# Tuning a minibinder against a BrnT family toxin

The target is a BrnT family toxin from Alphaproteobacteria, possibly one domain of the full protein. The binding site combines a stretch of target strand with neighbouring loops, offering exposed backbone, nonpolar side chains and several acidic groups.

Target sequence: MDDRWTWDPIKAERNLAKHRVSFELAALVFQDPMQLTFDDPERSEMRFRTLGSVGGAVLVVAHTCPTETEPGRIISARRATPRERRMYHEKP

Starting minibinder, 64 residues: MSIEVDGRRVRFVEARLTLRRDGREARVIMGAWVVREDGRWVLVGNPLSEHLEVLEVRVLRELR

Modelled complex:
Amino acid sequence: MDDRWTWDPIKAERNLAKHRVSFELAALVFQDPMQLTFDDPERSEMRFRTLGSVGGAVLVVAHTCPTETEPGRIISARRATPRERRMYHEKP
Amino acid sequence: MSIEVDGRRVRFVEARLTLRRDGREARVIMGAWVVREDGRWVLVGNPLSEHLEVLEVRVLRELR
Repeated sequence: MDDRWTWDPIKAERNLAKHRVSFELAALVFQDPMQLTFDDPERSEMRFRTLGSVGGAVLVVAHTCPTETEPGRIISARRATPRERRMYHEKP
Repeated sequence: MSIEVDGRRVRFVEARLTLRRDGREARVIMGAWVVREDGRWVLVGNPLSEHLEVLEVRVLRELR
């Protein structure tokens, strides 16, 4: 089901230690139809941030996107700040 | 999944998007809300386009 997403296991371990969010959990954000995706302007690679709800928590996931030939990569994931939660719930 | 908004059917789909940023094009696959307008698919309710130009939307499958 989620073969569209991959990640660096060392980064996943660091992210879990720092933010207490697993990348397995983060990947579920992409099943939320109320997700919001913003570009994250990095000059070397097209990156995005997606806000989505998983298990009643709003997460912010930094990622690339899948292409026809490559899975997307999860780069970091954390819980949303109060401002980000308001943005998710109120929608632009 | 789909809902009706103001007489238009809005669908949550897996879509292939052709995007342009800073003169570079990429094709990516992501979940998106879309409507059918004038024979084409159009993104709705997505803030993605502030720094990106969306050149093409191709629906791959409807989600859920």

The binder initially lays its second and third strands across the target's Met46, Phe48 and Cys65 to Glu68, while a following loop meets target Thr37 to Asp39. All structures and binding outcomes here are computed, not measured. Each mutant is built on, and compared with, the best design so far, called the baseline.

## 1. R64A

Arg64, the binder's C-terminal residue, only grazes target Pro33. All told, the R64A variant is predicted to bind about as well as the baseline, which stays unchanged. Alanine makes no lasting contact, suggesting that the long, charged side chain contributes little here.

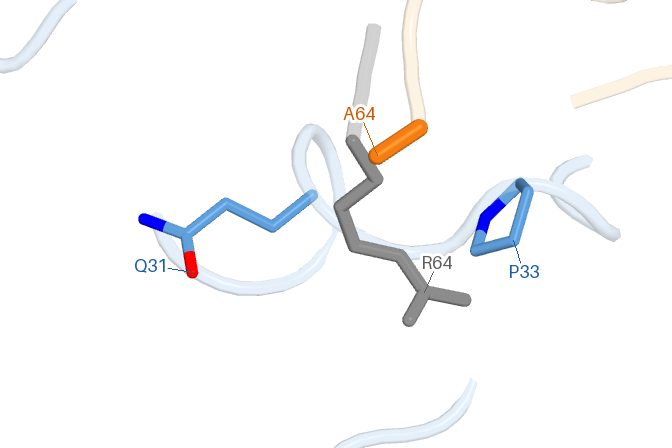
R64A near target Gln31 and Pro33, with the old side chain gray, the new one orange and target residues blue. Only one of the repeated predictions is pictured each time, with dashes for its possible hydrogen bonds; a bond that most other predictions lack is treated as absent in the text.

## 2. R16K

Arg16, on the binder's second strand, forms a salt bridge with target Glu68. Judged against the baseline, the R16K variant's modelled hold is neither firmer nor looser, and arginine stays. Lysine keeps the bridge and rests against Glu68, as one might expect of another long, positive side chain.

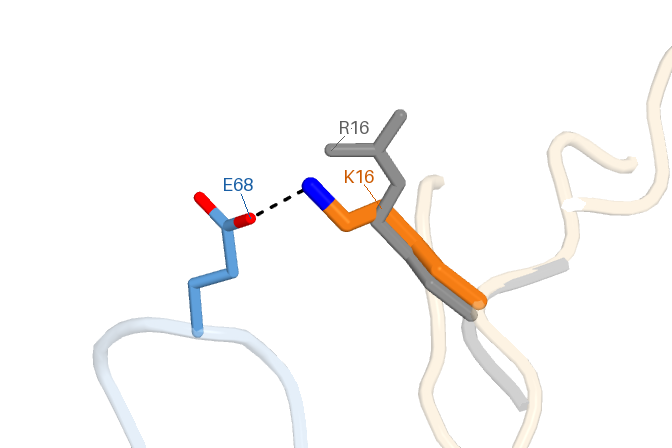
R16K beside target Glu68.

## 3. E50D

Binder Glu50 sits in the loop, just brushing target Asp39. In this binder, E50D does not appreciably alter predicted binding and is not kept. The shorter aspartate has no steady partner, so the length of this acid probably matters little.

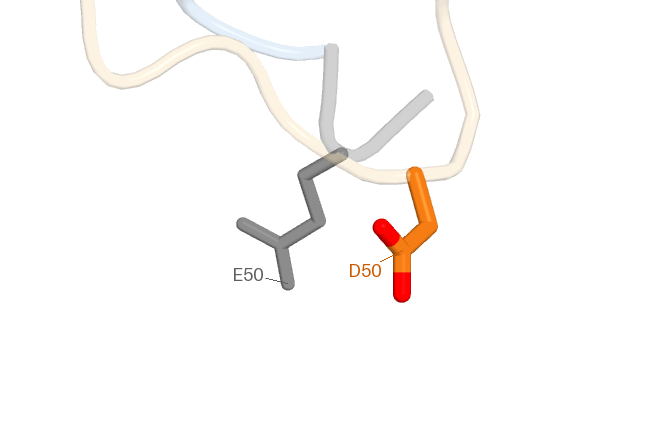
E50D, with the old binder overlaid on the new pose and no target residue near enough to draw.

## 4. G31P

Gly31, in the binder's third strand, makes only glancing contact with target Gln35. All told, the G31P variant is predicted to bind far more strongly, and it becomes the baseline.

Proline lightly touches target Phe30 and Gln35, too little to explain so large a gain. Replacing the most flexible residue with the most constrained may instead hold the backbone in a shape suited to the target.

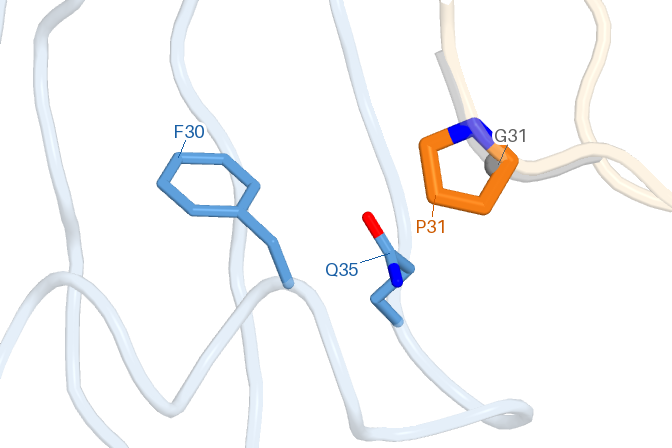
G31P beside target Phe30 and Gln35.

## 5. S49T

Binder Ser49, in the loop, hydrogen-bonds to target Asp39. Against the baseline, the S49T variant's computed hold is firmer, and the substitution is carried forward.

Threonine itself has no steady target contact. Binder Leu48 now reaches target Phe38, while binder Arg21 loses a hydrogen bond to the backbone of target Arg43. The branched side chain may settle the loop differently, but the contacts give no clear explanation.

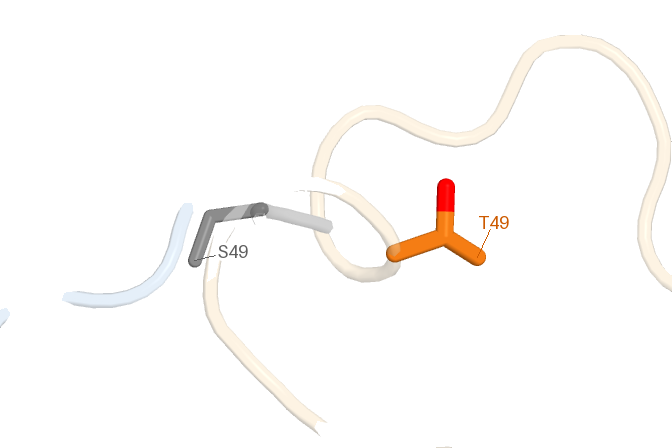
S49T, with the old binder overlaid on the new pose and no target residue close enough to show.

## 6. R21N

Arg21, on the binder's second strand, makes a salt bridge with target Asp39 and lies against target Pro41 and Met46. Here, R21N reduces predicted binding, so arginine stays. Asparagine merely skims Met46. It is short and neutral, and this acidic region probably rewards arginine's reach and charge.

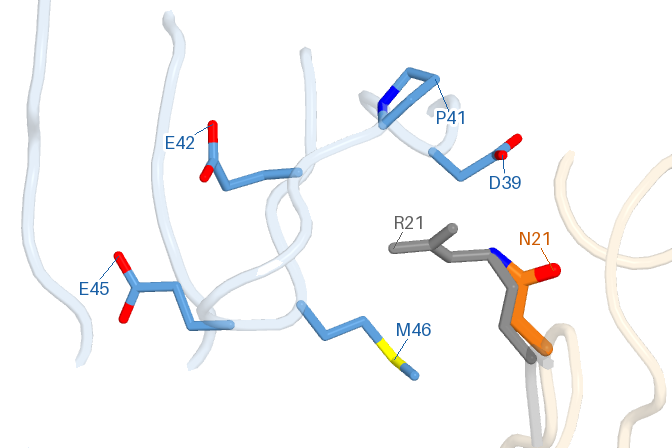
R21N among target Asp39, Pro41, Glu42, Glu45 and Met46.

## 7. I29V

Ile29, in the binder's third strand, forms a backbone-to-backbone hydrogen bond with target Pro66 and nestles against target Pro66, Thr67 and Glu68. Overall, the I29V variant is predicted to bind more weakly and is dropped. Valine keeps the hydrogen bond but loses the packing against Pro66, so even one carbon less seems to leave this spot underfilled.

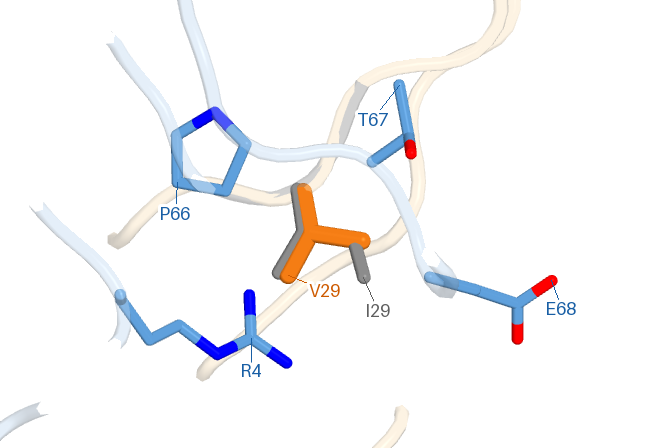
I29V with target Arg4, Pro66, Thr67 and Glu68.

## 8. I29T

Threonine now replaces the same binder isoleucine, which covers target Pro66 to Glu68. Compared with the baseline, the I29T variant's modelled hold is far looser, and isoleucine stays. The complex cannot be placed with confidence, so there are no reliable contacts to read. Threonine is about valine's size but carries a hydroxyl, suggesting that polarity compounds the loss of bulk.

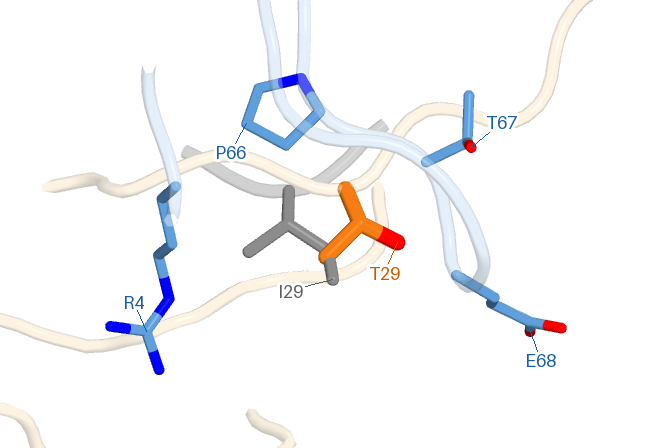
I29T with target Arg4, Pro66, Thr67 and Glu68.

## 9. L52F

Binder Leu52, in the loop, leans on target Asp39. In this binder, L52F leaves predicted binding about the same and is not adopted. The ring additionally reaches target Met46 and Phe48, but binder Leu19 loses target Met46 and binder Leu48 loses target Asp39. The extra bulk may simply redistribute the packing.

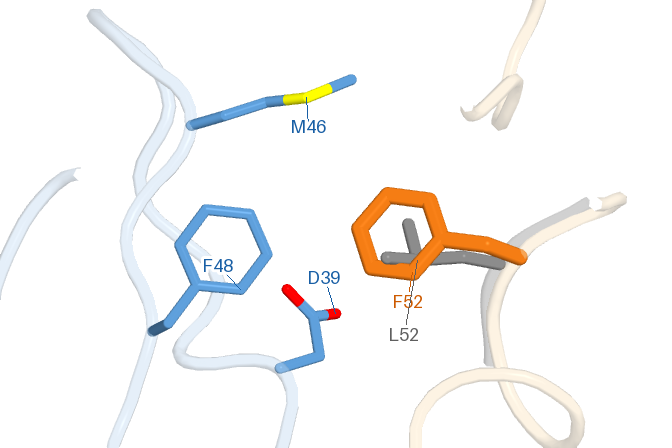
L52F beside target Asp39, Met46 and Phe48.

## 10. A26P

Ala26, in the binder's third strand, rests on target Met46. All told, the A26P variant is predicted to bind far more weakly and is discarded.

Proline still meets Met46, although binder Leu19 loses contact with target Phe48. Proline lacks a backbone NH and restricts backbone angles, so it probably distorts the strand. The residue that helps at binder position 31 need not suit other strand positions.

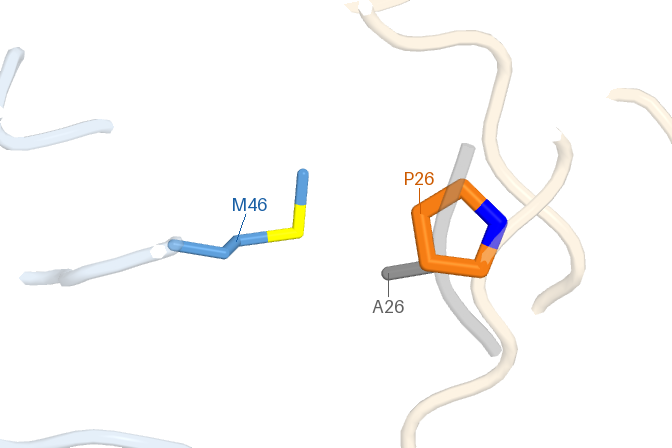
A26P against target Met46.

## 11. R16M

Binder Arg16 both lies against target Glu68 and forms a salt bridge with it. Judged against the baseline, the R16M variant's computed hold is much the same, so arginine remains. Methionine keeps the packing without the bridge. Together with the lysine mutant, this suggests that the charge is dispensable and a long side chain suffices.

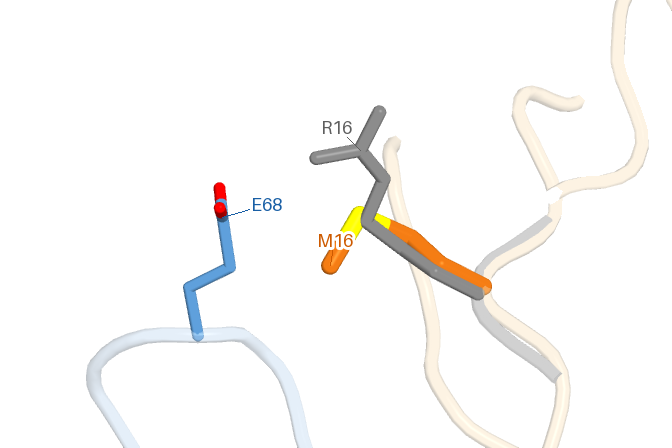
R16M beside target Glu68.

## 12. R27Y

Arg27, in the binder's third strand, only brushes target Thr67. In this setting, R27Y sharply reduces predicted binding and is not kept. Tyrosine touches Thr67 just as lightly, so the contacts do not account for the drop. An effect on the binder's own structure or overall charge is possible.

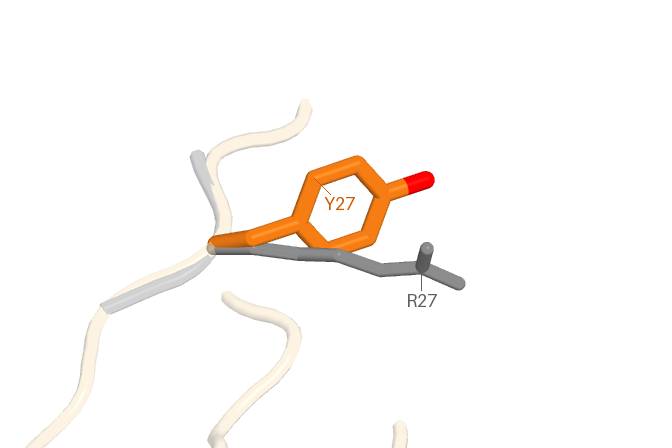
R27Y, with no target residue near enough to draw.

## 13. I29Q

Glutamine takes the place of binder Ile29, which sits against target Pro66, Thr67 and Glu68. Overall, the I29Q variant is predicted to bind far more weakly, and the baseline stands. The backbone hydrogen bond to Pro66 survives, but the packing disappears. Length alone seems insufficient: a flexible, polar amide is a poor substitute for a compact hydrocarbon.

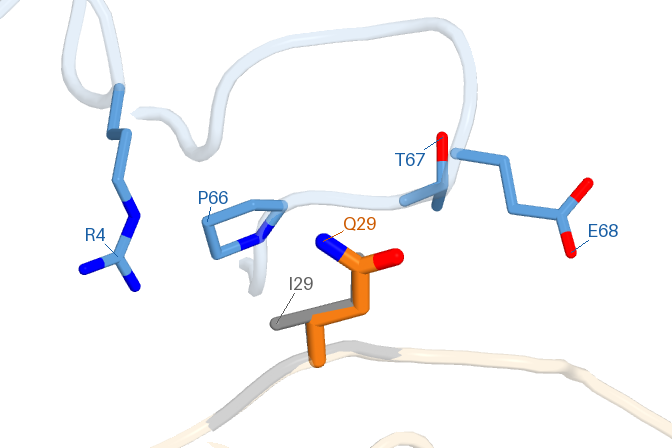
I29Q with target Arg4, Pro66, Thr67 and Glu68.

## 14. R20V

Arg20, on the binder's second strand, scarcely meets target Met46. Relative to the baseline, the R20V variant's modelled hold is neither firmer nor looser, and it is not adopted. Valine makes no steady contact. Neighbouring side chains in a strand point opposite ways, so this one probably faces away from the surface that binder Arg21 engages.

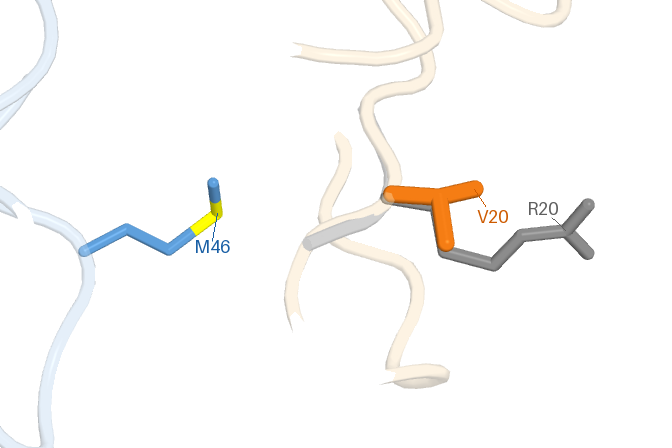
R20V near target Met46.

## 15. P31N

Binder Pro31 now rests against target Gln35. In this binder, P31N reduces predicted binding, so proline is retained.

Asparagine hydrogen-bonds to target Arg4 and the backbone of target Phe30, and binder Leu48 gains a backbone bond with target Thr37. These additions apparently cannot make up for the ring. As with the glycine comparison, proline's rigidity or snug shape seems to be what counts.

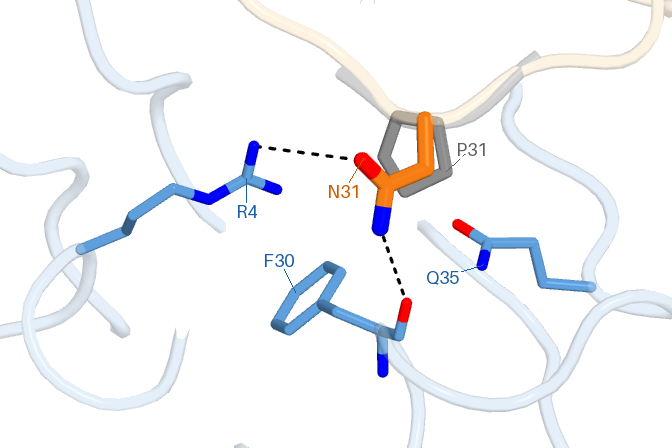
P31N with target Arg4, Phe30 and Gln35.

## 16. L48Q

Leu48, in the binder's loop, lies against target Thr37, Phe38, Asp39 and Phe48. All told, the L48Q variant is predicted to bind more strongly and becomes the baseline.

Binder Gln48 forms a backbone-to-backbone hydrogen bond with target Thr37 and contacts target Phe38 and Pro92. Binder Asn46 gains a bond to the target's Gln35 backbone and packing against its Leu36, while binder Pro47 releases target Leu36 and Phe38. Binder Arg21 trades its bridge with target Asp39 for a bond to the target's Arg43 backbone. The gain probably reflects the whole loop reseating along the target strand, since the Thr37 bond also appears in P31N without a net benefit.

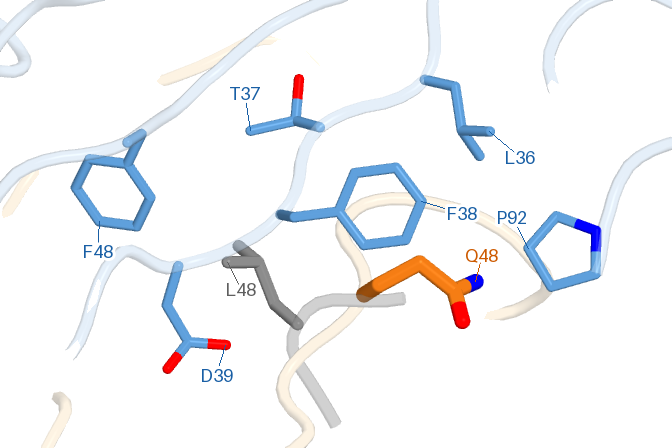
L48Q among target Leu36, Thr37, Phe38, Asp39, Phe48 and Pro92.

## 17. G45W

Binder Gly45, in the same loop, just grazes target Leu36. Against the baseline, the G45W variant's computed hold is far looser, and glycine stays.

Tryptophan does settle on Leu36, but binder Gln48 loses target Pro92, and binder Met30 shifts from target Thr37 to target Phe48. The large ring may crowd the loop, or the loop may need backbone angles that glycine adopts most easily.

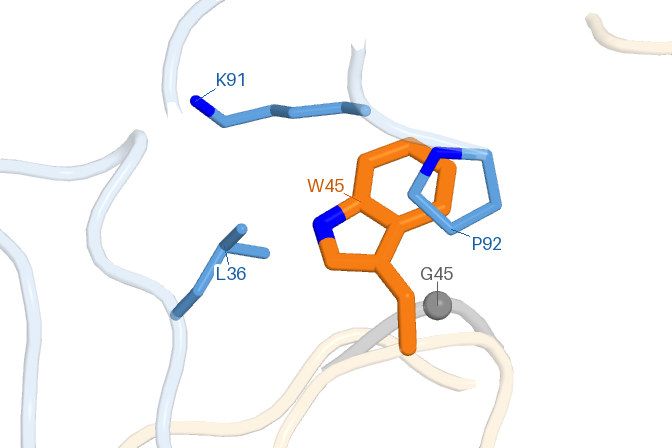
G45W with target Leu36, Lys91 and Pro92.

## 18. N46Q

Binder Asn46 hydrogen-bonds to the backbone of target Gln35 and Thr37 and touches target Leu36. Here, N46Q makes little difference to predicted binding and is not kept.

Glutamine lies along all three and bonds to both the backbone and side chain of Thr37, but gives up the Gln35 bond. Elsewhere, binder Ile29 loses its packing on target Pro66, and binder Leu52 gains target Phe48. The gains and losses appear to cancel.

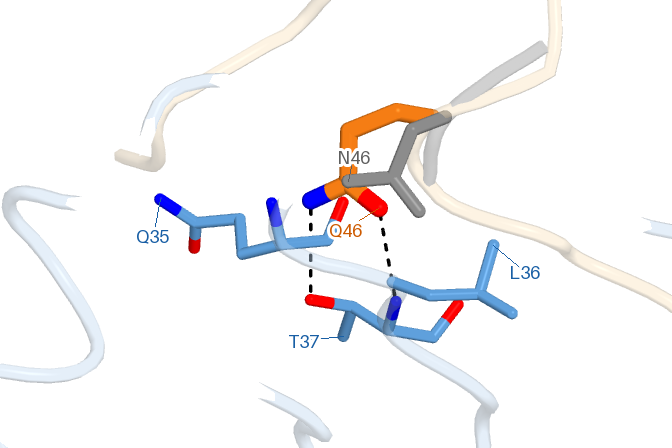
N46Q along target Gln35, Leu36 and Thr37.

## 19. I29L

Leucine replaces binder Ile29 at its seat against target Pro66, Thr67 and Glu68. All told, the I29L variant is predicted to bind about as well as the baseline, which is retained. Leucine preserves both the packing and the backbone bond to Pro66. Given the valine, threonine and glutamine results, nonpolar volume seems to matter more than where the side chain branches.

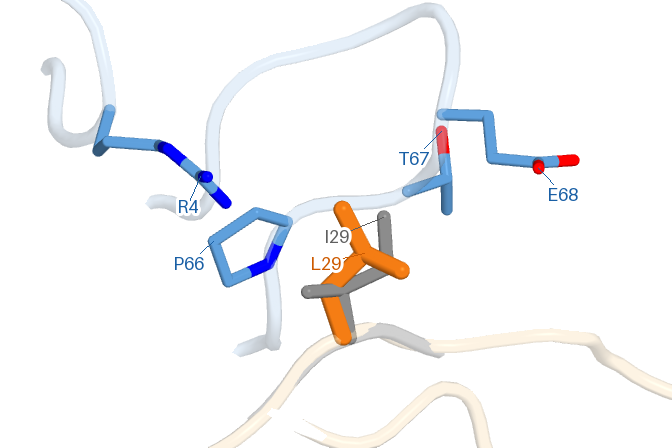
I29L with target Arg4, Pro66, Thr67 and Glu68.

## The resulting design

The best design is G31P/L48Q/S49T. It has a confidently modelled interface and is predicted to bind far more strongly than the starting binder.

Final sequence: MSIEVDGRRVRFVEARLTLRRDGREARVIMPAWVVREDGRWVLVGNPQTEHLEVLEVRVLRELR

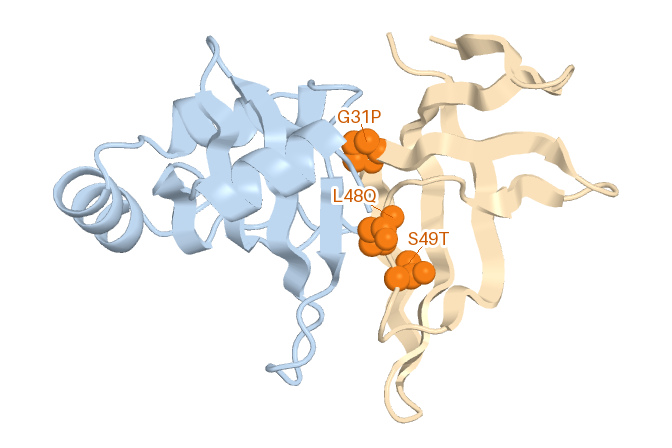
The final complex, with the target pale blue, the binder pale orange and the side chains that differ from the start as orange spheres.

## What this target wants from a binder

On the binder's strands, the predictions favor isoleucine or leucine at position 29, covering target Pro66 to Glu68, and proline at 31, beside target Gln35. They also favor arginine at 21, which in the final model reaches the backbone of target Asp40, Arg43 and Glu45.

In the binder's loop, they favor glycine at 45, either amide at 46, glutamine at 48 and threonine at 49, an arrangement that hydrogen-bonds along the target backbone around Thr37. Binder Trp33 at target Pro33, Glu14 at target Arg4, and Met30 at target Cys65 also contribute contacts, but their importance is untested. Binder positions 16, 20, 50, 52 and 64 tolerate the substitutions tried.

The predictions argue against smaller or polar side chains at binder position 29, asparagine at 21 or 31, proline at 26, tyrosine at 27 and tryptophan at 45. An added contact is not enough in itself: the favored residues seem to be those that let the binder's strands and loop fit the target together.